User: The target is an IS3 family transposase from Streptomyces, possibly just one domain of it.

Target sequence: MNRFQFVADHARRFGVKRLRQVLGIARSSFYYWCRTAPLRAARQAADAQLAAKIREVHRDSDGTYGVPRITAELCGNGQQVNHKRVARLMRSIGLAGLRLRKRHRTTSRTRLR

Starting antibody Fv: VH: EVQLQQSGPELVKPGASVKMSCKASGYTFTNHKMHWVKQKPGQGLEWIGYINPKYGKTKYNEKFKGKATLTSDKSSSTAYMELSSLTSEDSAVYYCARAPSLGYWGQGTLVTVSA VL: DIVMTQSPATLSVTPGDRVSLSCRASQSVELLLHWYRQKSHESPRLLIKYANELESGIPSRFSGSGSGSDFTLSINSVEPEDVGVYYCQNDYGTSLTFGSGTKLEIK

The two are predicted to dock like this:
Amino acid sequence: MNRFQFVADHARRFGVKRLRQVLGIARSSFYYWCRTAPLRAARQAADAQLAAKIREVHRDSDGTYGVPRITAELCGNGQQVNHKRVARLMRSIGLAGLRLRKRHRTTSRTRLR
Amino acid sequence: EVQLQQSGPELVKPGASVKMSCKASGYTFTNHKMHWVKQKPGQGLEWIGYINPKYGKTKYNEKFKGKATLTSDKSSSTAYMELSSLTSEDSAVYYCARAPSLGYWGQGTLVTVSA
Amino acid sequence: DIVMTQSPATLSVTPGDRVSLSCRASQSVELLLHWYRQKSHESPRLLIKYANELESGIPSRFSGSGSGSDFTLSINSVEPEDVGVYYCQNDYGTSLTFGSGTKLEIK
């Protein structure tokens, strides 16, 4: 549970100052958190939108595109995004690319011919 | 600029086959699936299937298996759809459209099946 | 297959009206829902992608909202050129499905 959210949810009944003092939250930290709530919501919405685009690109590649190729495709379509953000979102929605042959292909390919 | 140019209208007899084309330009043909959509006069849109031109992989709406065959030619950047054993139920406009989010559509190919 | 249900089937309006078109999916499609308009004798045109992203070149009077299984296309002030049939389309699975359409017409 987020202590700032707890204060906001119960402030009407118990008062902000009392709740802050009980939970050990500085006054300035709580009001900064309140002021930045719209920015946090906007980031969540942007992440959800980007995750949908990642899922679509991944499906359209038949599951073969990993982070580098998905990032390149999104950037080529005008999306401003970096590898780290794509990687984080792919992990959060359980997607990975096809790089599976590196070790298996090397073993199978070497010297058998 | 992305463009999808479809072949012209077809007037065909029942039982025959027809093959139509969708020539793509303005992008790397093999990087995007090509979808096909049917629209009977005065009716809605019905998805037929897609081809992935990179691998030749296809997927069909079950309703159109055995009716439609999707192919492509990488060297000419052209997708094709062949309709077989034509009946009056096949009279429609047929569109090609490029994935993702189907932002680019061809102008449509009118097929009329008439005795 | 995911069934897309659109309502109303027909909407008759006066220019300047604010209108809302409904699209419901039989299961969650997350944000993978797109909206198209088809004018008479034309190809469909993409208006809104990923539920709420306005396609380039589409007037700002169009907007989309919703996620999961319940989606809305809004036009805040209808113009005569907006006459046509509006389709929602599921992009979640490997099979695409379209709604039956909402016809927008001017009284």
């Amino acid at each position: 549970m987020n202590r700032f959210q707890f204060v906001a949810d119960h402030a009407r009944r118990f008062g902000v100052k009392r709740l802050r003092q009980v939970l050990g939250i500085a006054r300035s930290s709580f009001y900064y958190w309140c002021r930045t709530a719209p920015l946090r919501a906007a980031r969540q919405a942007a992440d959800a939108q980007l995750a949908a685009k990642i899922r679509e690109v991944h499906r359209d590649s038949d599951g073969t595109y990993g982070v580098p190729r998905i990032t390149a495709e999104l950037c080529g379509n005008g999306q401003q995004v970096n590898h780290k953000r794509v990687a984080r979102l792919m992990r959060s929605i359980g997607l990975a690319g096809l790089r599976l042959r590196k070790r298996h292909r090397t073993t199978s390919r070497t010297r058998l011919r | 600029e992305v463009q999808l140019q479809q072949s012209g209208p077809e007037l065909v007899k029942p039982g025959a086959s027809v093959k139509m084309s969708c020539k793509a330009s303005g992008y790397t043909f093999t990087n995007h699936k090509m979808h096909w959509v049917k629209q009977k006069p005065g009716q809605g849109l019905e998805w037929i299937g897609y081809i992935n031109p990179k691998y030749g992989k296809t997927k069909y709406n079950e309703k159109f298996k055995g009716k439609a065959t999707l192919t492509s030619d990488k060297s000419s950047s052209t997708a094709y759809m062949e309709l077989s054993s034509l009946t009056s139920e096949d009279s429609a406009v047929y569109y090609c459209a490029r994935a993702p989010s189907l932002g680019y559509w061809g102008q449509g190919t009118l097929v009329t099946v008439s005795a | 297959d995911i069934v897309m249900t659109q309502s109303p089937a027909t909407l008759s309006v006066t220019p300047g009206d604010r209108v809302s078109l409904s699209c419901r999916a039989s299961q969650s499609v997350e944000l993978l829902l797109h909206w198209y308009r088809q004018k008479s004798h034309e190809s469909p045109r993409l208006l809104i992608k990923y539920a709420n992203e306005l396609e380039s070149g589409i007037p700002s009077r169009f907007s989309g909202s919703g996620s999961g299984s319940d989606f809305t296309l809004s036009i805040n002030s209808v113009e005569p050129e907006d006459v046509g049939v509006y389709y929602c389309q599921n992009d979640y699975g490997t099979s695409l499905t379209f709604g039956s359409g909402t016809k927008l017409e001017i009284k």

Expert: All structures and outcomes here are computed predictions rather than laboratory measurements.

User: Numbering each chain sequentially, what does heavy p.Ala99Asn do?

Expert: The modelled interaction is essentially unchanged. In CDR-H3, alanine only grazes target Asp60, whereas asparagine packs and hydrogen-bonds there. Heavy Lys57 stops packing against target Asp62, which may offset that gain. The starting design remains the reference.

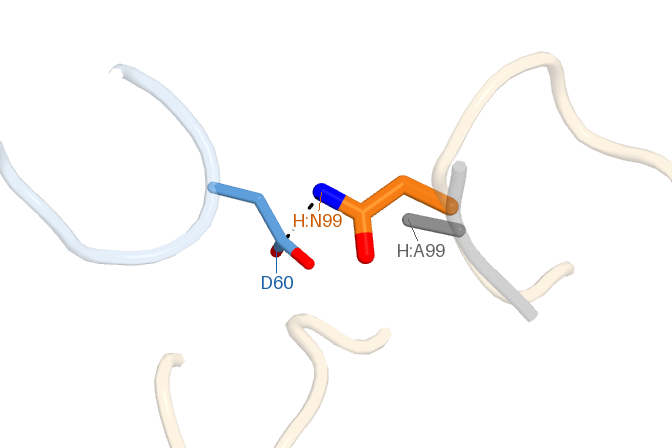
Heavy p.Ala99Asn beside target Asp60, with the old side chain gray, the new one orange and the target blue. The close-ups each come from a single predicted structure, whose polar contacts are dashed; the text follows the consensus of the predictions, so the two can differ.

User: What about light p.Gly93Thr?

Expert: This variant scores above the reference and takes its place. Both residues hydrogen-bond to target Arg59 through their backbone, while light Leu32 gains packing against target Glu56. Threonine may help by making CDR-L3 less flexible.

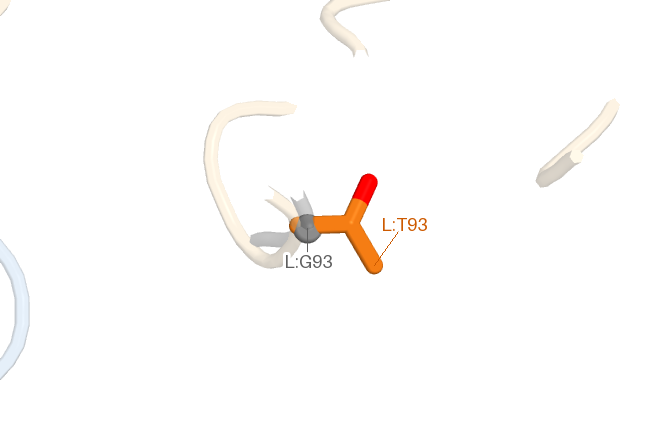
Light p.Gly93Thr, with no target residue near enough to draw.

User: And light p.Leu32Val?

Expert: It scores far below the reference and is dropped. Leucine in CDR-L1 rests against Ala52, Arg55 and Glu56 on the target helix, but with valine no reliable pose emerges. The shorter side chain may be unable to fill that space.

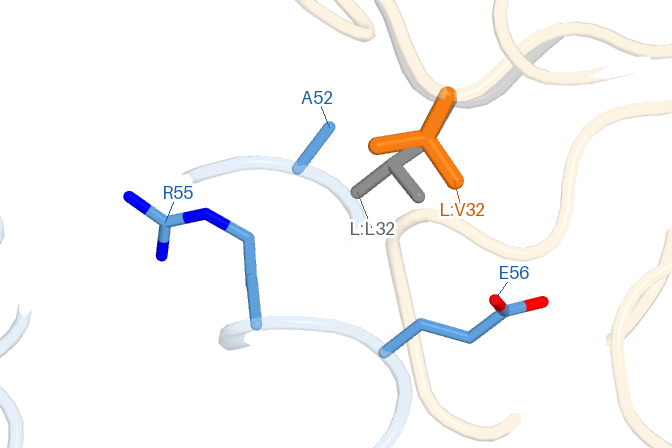
Light p.Leu32Val laid onto the earlier pose, with target Ala52, Arg55 and Glu56.

User: How does light p.Thr94Ser fare?

Expert: It scores level with the reference, which stays. Threonine in CDR-L3 packs against target Arg59 and serine hardly reaches it, so the methyl group seems dispensable.

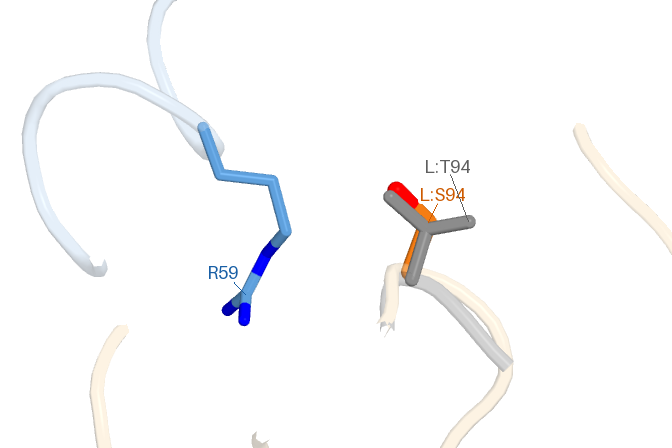
Light p.Thr94Ser beside target Arg59.

User: What happens with light p.Leu31Gly?

Expert: The modelled interaction gets weaker, so leucine is kept. It covers target Ala48 from CDR-L1, while glycine makes no lasting contact. Heavy Lys57 also loses its salt bridge to target Asp62. This small nonpolar patch probably needs a side chain over it.

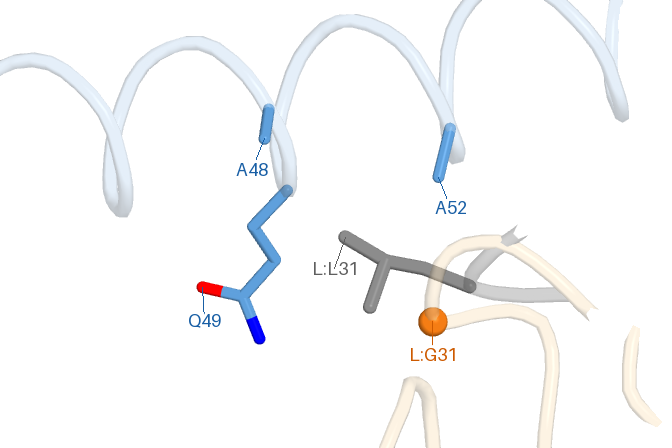
Light p.Leu31Gly with target Ala48, Gln49 and Ala52.

User: And heavy p.Lys33Glu?

Expert: The modelled interaction gets much weaker, and the replacement is discarded. Lysine in CDR-H1 packs against target Asp60 and hydrogen-bonds to its backbone. Glutamate keeps the packing but loses the bond and puts negative charge beside the aspartate, making repulsion a likely cause.

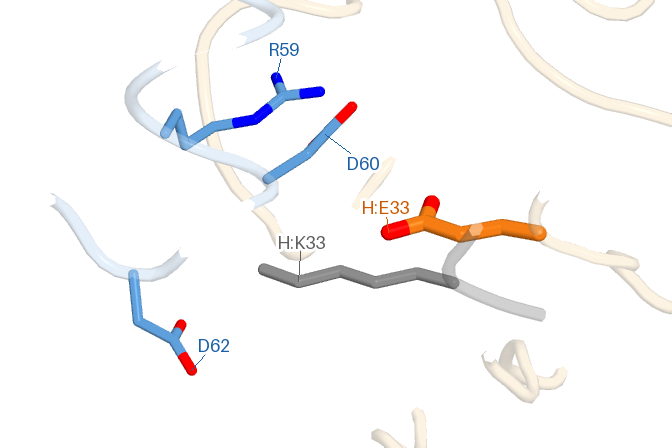
Heavy p.Lys33Glu with target Arg59, Asp60 and Asp62.

User: What about heavy p.Lys33Tyr + heavy p.Pro100Phe + light p.Tyr50Trp?

Expert: Together they score far below the reference, and none is kept. Originally, heavy Lys33 engages target Asp60, heavy Pro100 in CDR-H3 rests on target Glu56, and light Tyr50 in CDR-L2 contacts target Gln49, Lys53 and Glu56. The variant has no dependable pose. The larger rings may crowd the interface, but no single replacement can be blamed.

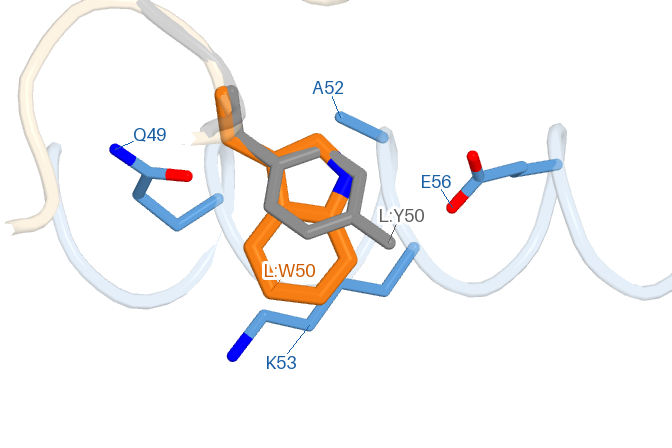
Light p.Tyr50Trp laid onto the earlier pose, with target Gln49, Ala52, Lys53 and Glu56.

User: What does light p.Thr94Asp do?

Expert: The modelled interaction gets stronger, making this the new reference. Aspartate packs against target Arg59 as threonine does. Its negative charge may suit the arginine, although no salt bridge appears. Heavy His32 and the heavy Lys33 backbone gain hydrogen bonds to target Asp60, while light Thr93 loses its bond to Arg59 and heavy Lys54 nears the similarly charged target Arg69.

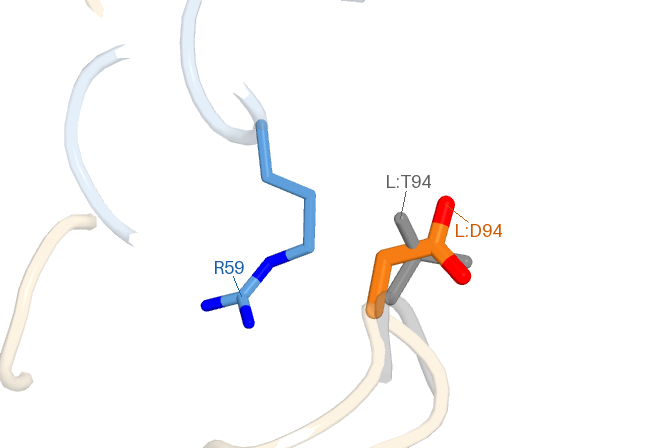
Light p.Thr94Asp beside target Arg59.

User: And light p.Asn52Thr?

Expert: The prediction hardly moves, and the reference stands. Either small polar side chain hydrogen-bonds from CDR-L2 to target Gln49, so they appear interchangeable.

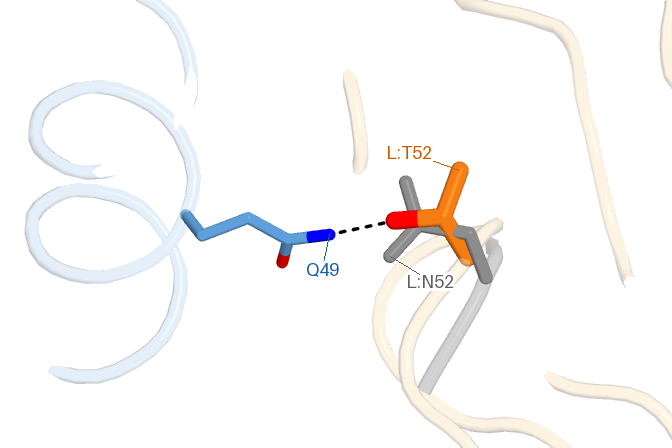
Light p.Asn52Thr beside target Gln49.

User: How about heavy p.Lys33Gln?

Expert: It scores about the same, so lysine stays. Glutamine preserves the packing on target Asp60 and the hydrogen bonds with target Arg59 and Asp60, and it trades the salt bridge to target Asp62 for a hydrogen bond. Neighbouring heavy His32 and Asn52 gain packing. Taken with the glutamate result, this suggests that a hydrogen-bond donor suffices here and positive charge is optional.

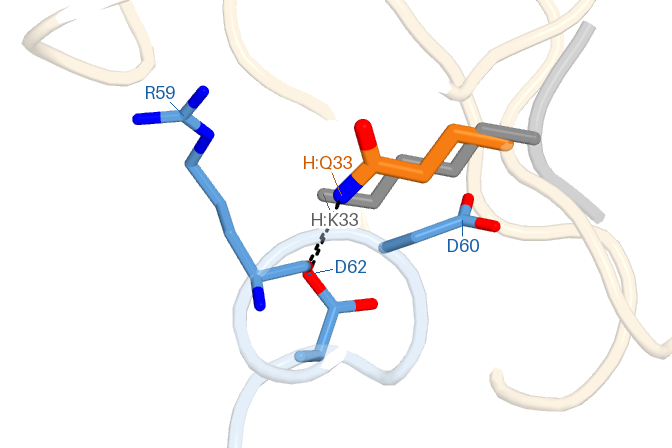
Heavy p.Lys33Gln with target Arg59, Asp60 and Asp62.

User: What comes of heavy p.Tyr50Lys?

Expert: There is no clear change, and it is not adopted. This CDR-H2 tyrosine only brushes target Asp62. Lysine forms no salt bridge there and instead lies near the positive target Arg59, at no evident cost.

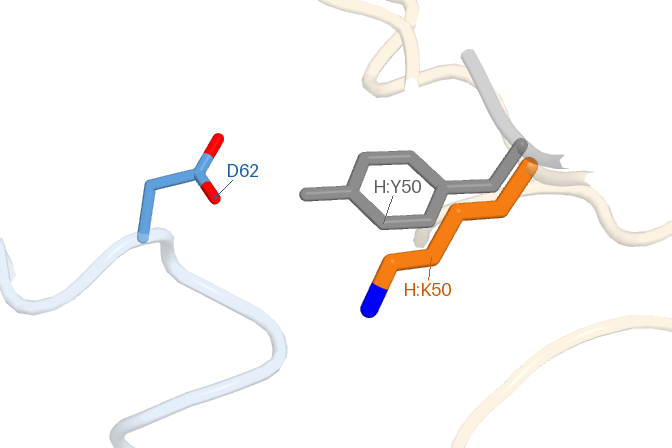
Heavy p.Tyr50Lys beside target Asp62.

User: And heavy p.Ser101Tyr?

Expert: This variant scores below the reference and is set aside. The backbone hydrogen bond from this CDR-H3 position to target Glu56 survives, and light Thr93 regains its bond to target Arg59. However, heavy His32 and Lys33 lose bonds to target Asp60, and light His34 loses its bond to Glu56. The bulky ring may disturb how both chains sit.

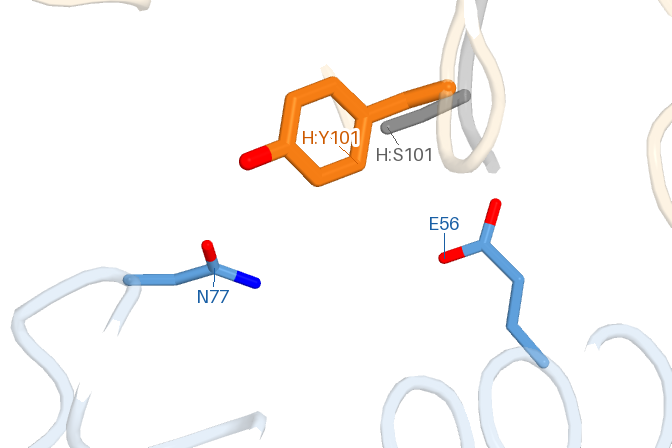
Heavy p.Ser101Tyr with target Glu56 and Asn77.

User: What does light p.Glu30Asp do?

Expert: The modelled interaction holds about steady, and glutamate is retained. Its salt bridge from CDR-L1 to target Arg55 disappears with the shorter aspartate, as do hydrogen bonds from heavy His32 and Lys33 to target Asp60. The contacts do not explain why these losses cost so little.

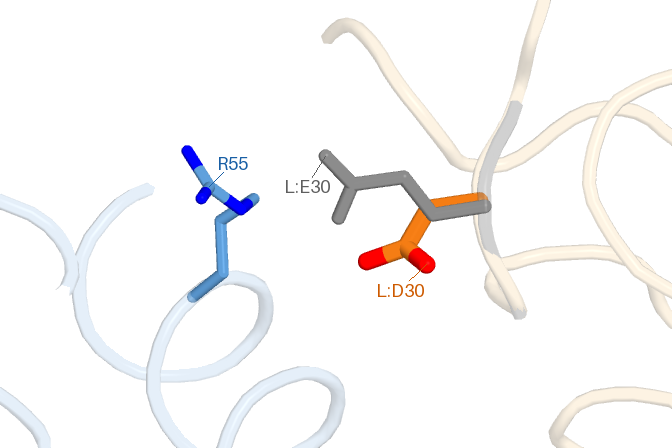
Light p.Glu30Asp beside target Arg55.

User: How does heavy p.Asn31Tyr compare?

Expert: It roughly ties with the reference, which is unchanged. Both side chains only skim target Asp60 and Tyr65 from CDR-H1, so the ring apparently finds little to grip.

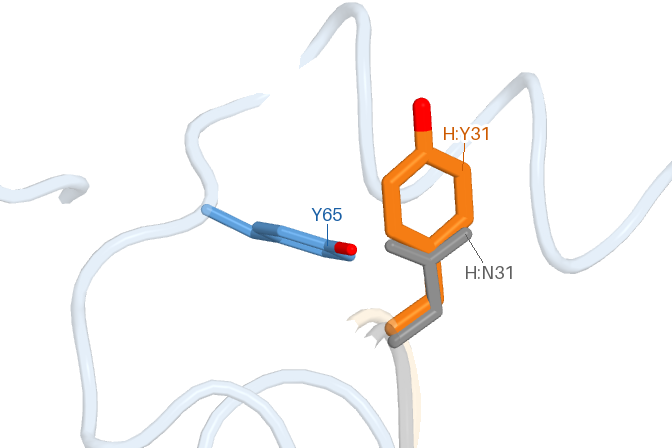
Heavy p.Asn31Tyr beside target Tyr65.

User: What about light p.Leu31Phe + p.Leu32His + p.Asp91Ser?

Expert: The modelled interaction gets stronger, and the set is carried into the reference. Light Phe31 extends leucine's coverage of target Ala48 and Gln49 to Ala45. Light His32 keeps the packing on target Ala52 and Arg55 and adds packing and a hydrogen bond at Glu56.

In CDR-L3, Ser91 gives up aspartate's salt bridge to target Arg59 but keeps the backbone bond, and a like-charge encounter with Glu56 becomes a hydrogen bond. Heavy Ser101 and light His34 lose their bonds to Glu56. Broader coverage and less repulsion are plausible reasons for the gain, but the individual contributions cannot be separated.

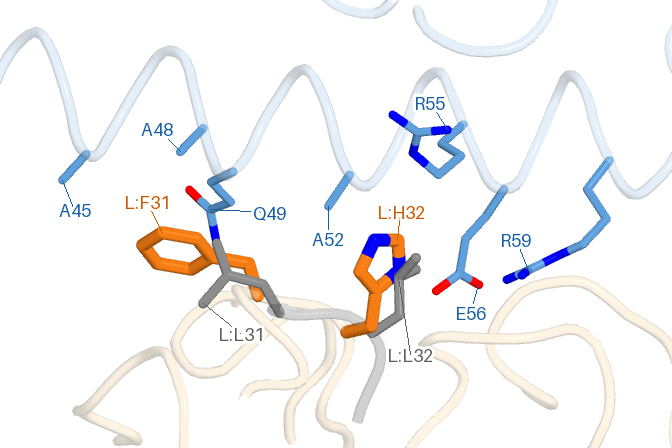
Light p.Leu31Phe + p.Leu32His with target Ala45, Ala48, Gln49, Ala52, Arg55, Glu56 and Arg59.

User: And light p.Tyr50Arg?

Expert: It scores below the reference, so tyrosine stays. Tyrosine lies across target Gln49, Ala52, Lys53 and Glu56. Arginine gains a salt bridge to Glu56 but loses contact with Gln49 and brings positive charge near Lys53. Light His32 also lets go of Glu56, and light Phe31 of target Ala45. These costs seem to outweigh the bridge and some added heavy-chain contacts.

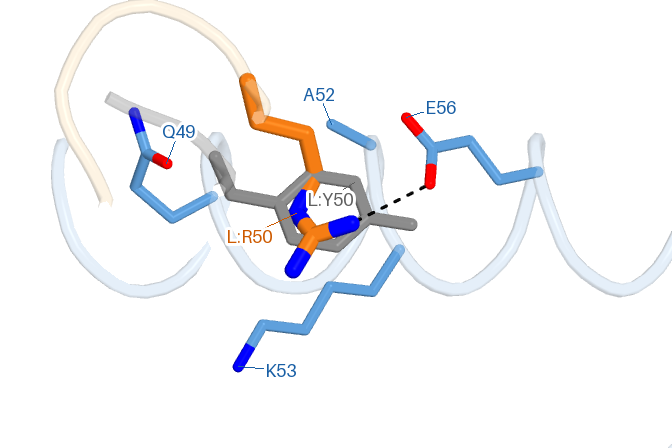
Light p.Tyr50Arg with target Gln49, Ala52, Lys53 and Glu56.

User: Which design is best overall?

Expert: The one carrying light p.Leu31Phe + p.Leu32His + p.Asp91Ser + p.Gly93Thr + p.Thr94Asp. It scores far above the start and has a confidently predicted interface.

Final sequence: VH: EVQLQQSGPELVKPGASVKMSCKASGYTFTNHKMHWVKQKPGQGLEWIGYINPKYGKTKYNEKFKGKATLTSDKSSSTAYMELSSLTSEDSAVYYCARAPSLGYWGQGTLVTVSA VL: DIVMTQSPATLSVTPGDRVSLSCRASQSVEFHLHWYRQKSHESPRLLIKYANELESGIPSRFSGSGSGSDFTLSINSVEPEDVGVYYCQNSYTDSLTFGSGTKLEIK

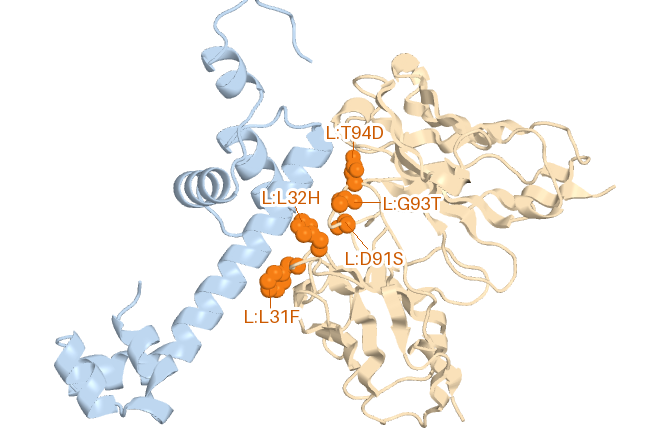
The final complex, with the target pale blue, the binder pale orange and side chains that differ from the start as orange spheres.

User: What does this target want from a binder?

Expert: The predictions favor covering the target helix from Ala45 to Asp60 and the loop residue Asp62. On the light chain, that means a large nonpolar side chain at 31, leucine or histidine at 32, and tyrosine at 50. Serine at 91 suits target Glu56, though it is seen only together with Phe31 and His32. Thr93 and Asp94 are favored around target Arg59, and a small polar residue serves at 52. On the heavy chain, lysine or glutamine at 33 meets target Asp60 and Asp62, supported by His32, Asn52 and Lys57, while Pro100 packs against the helix.

The predictions disfavor shrinking light 31 or 32, negative charge at heavy 33, arginine at light 50, a bulky ring at heavy 101, and larger aromatics introduced together at heavy 33, heavy 100 and light 50.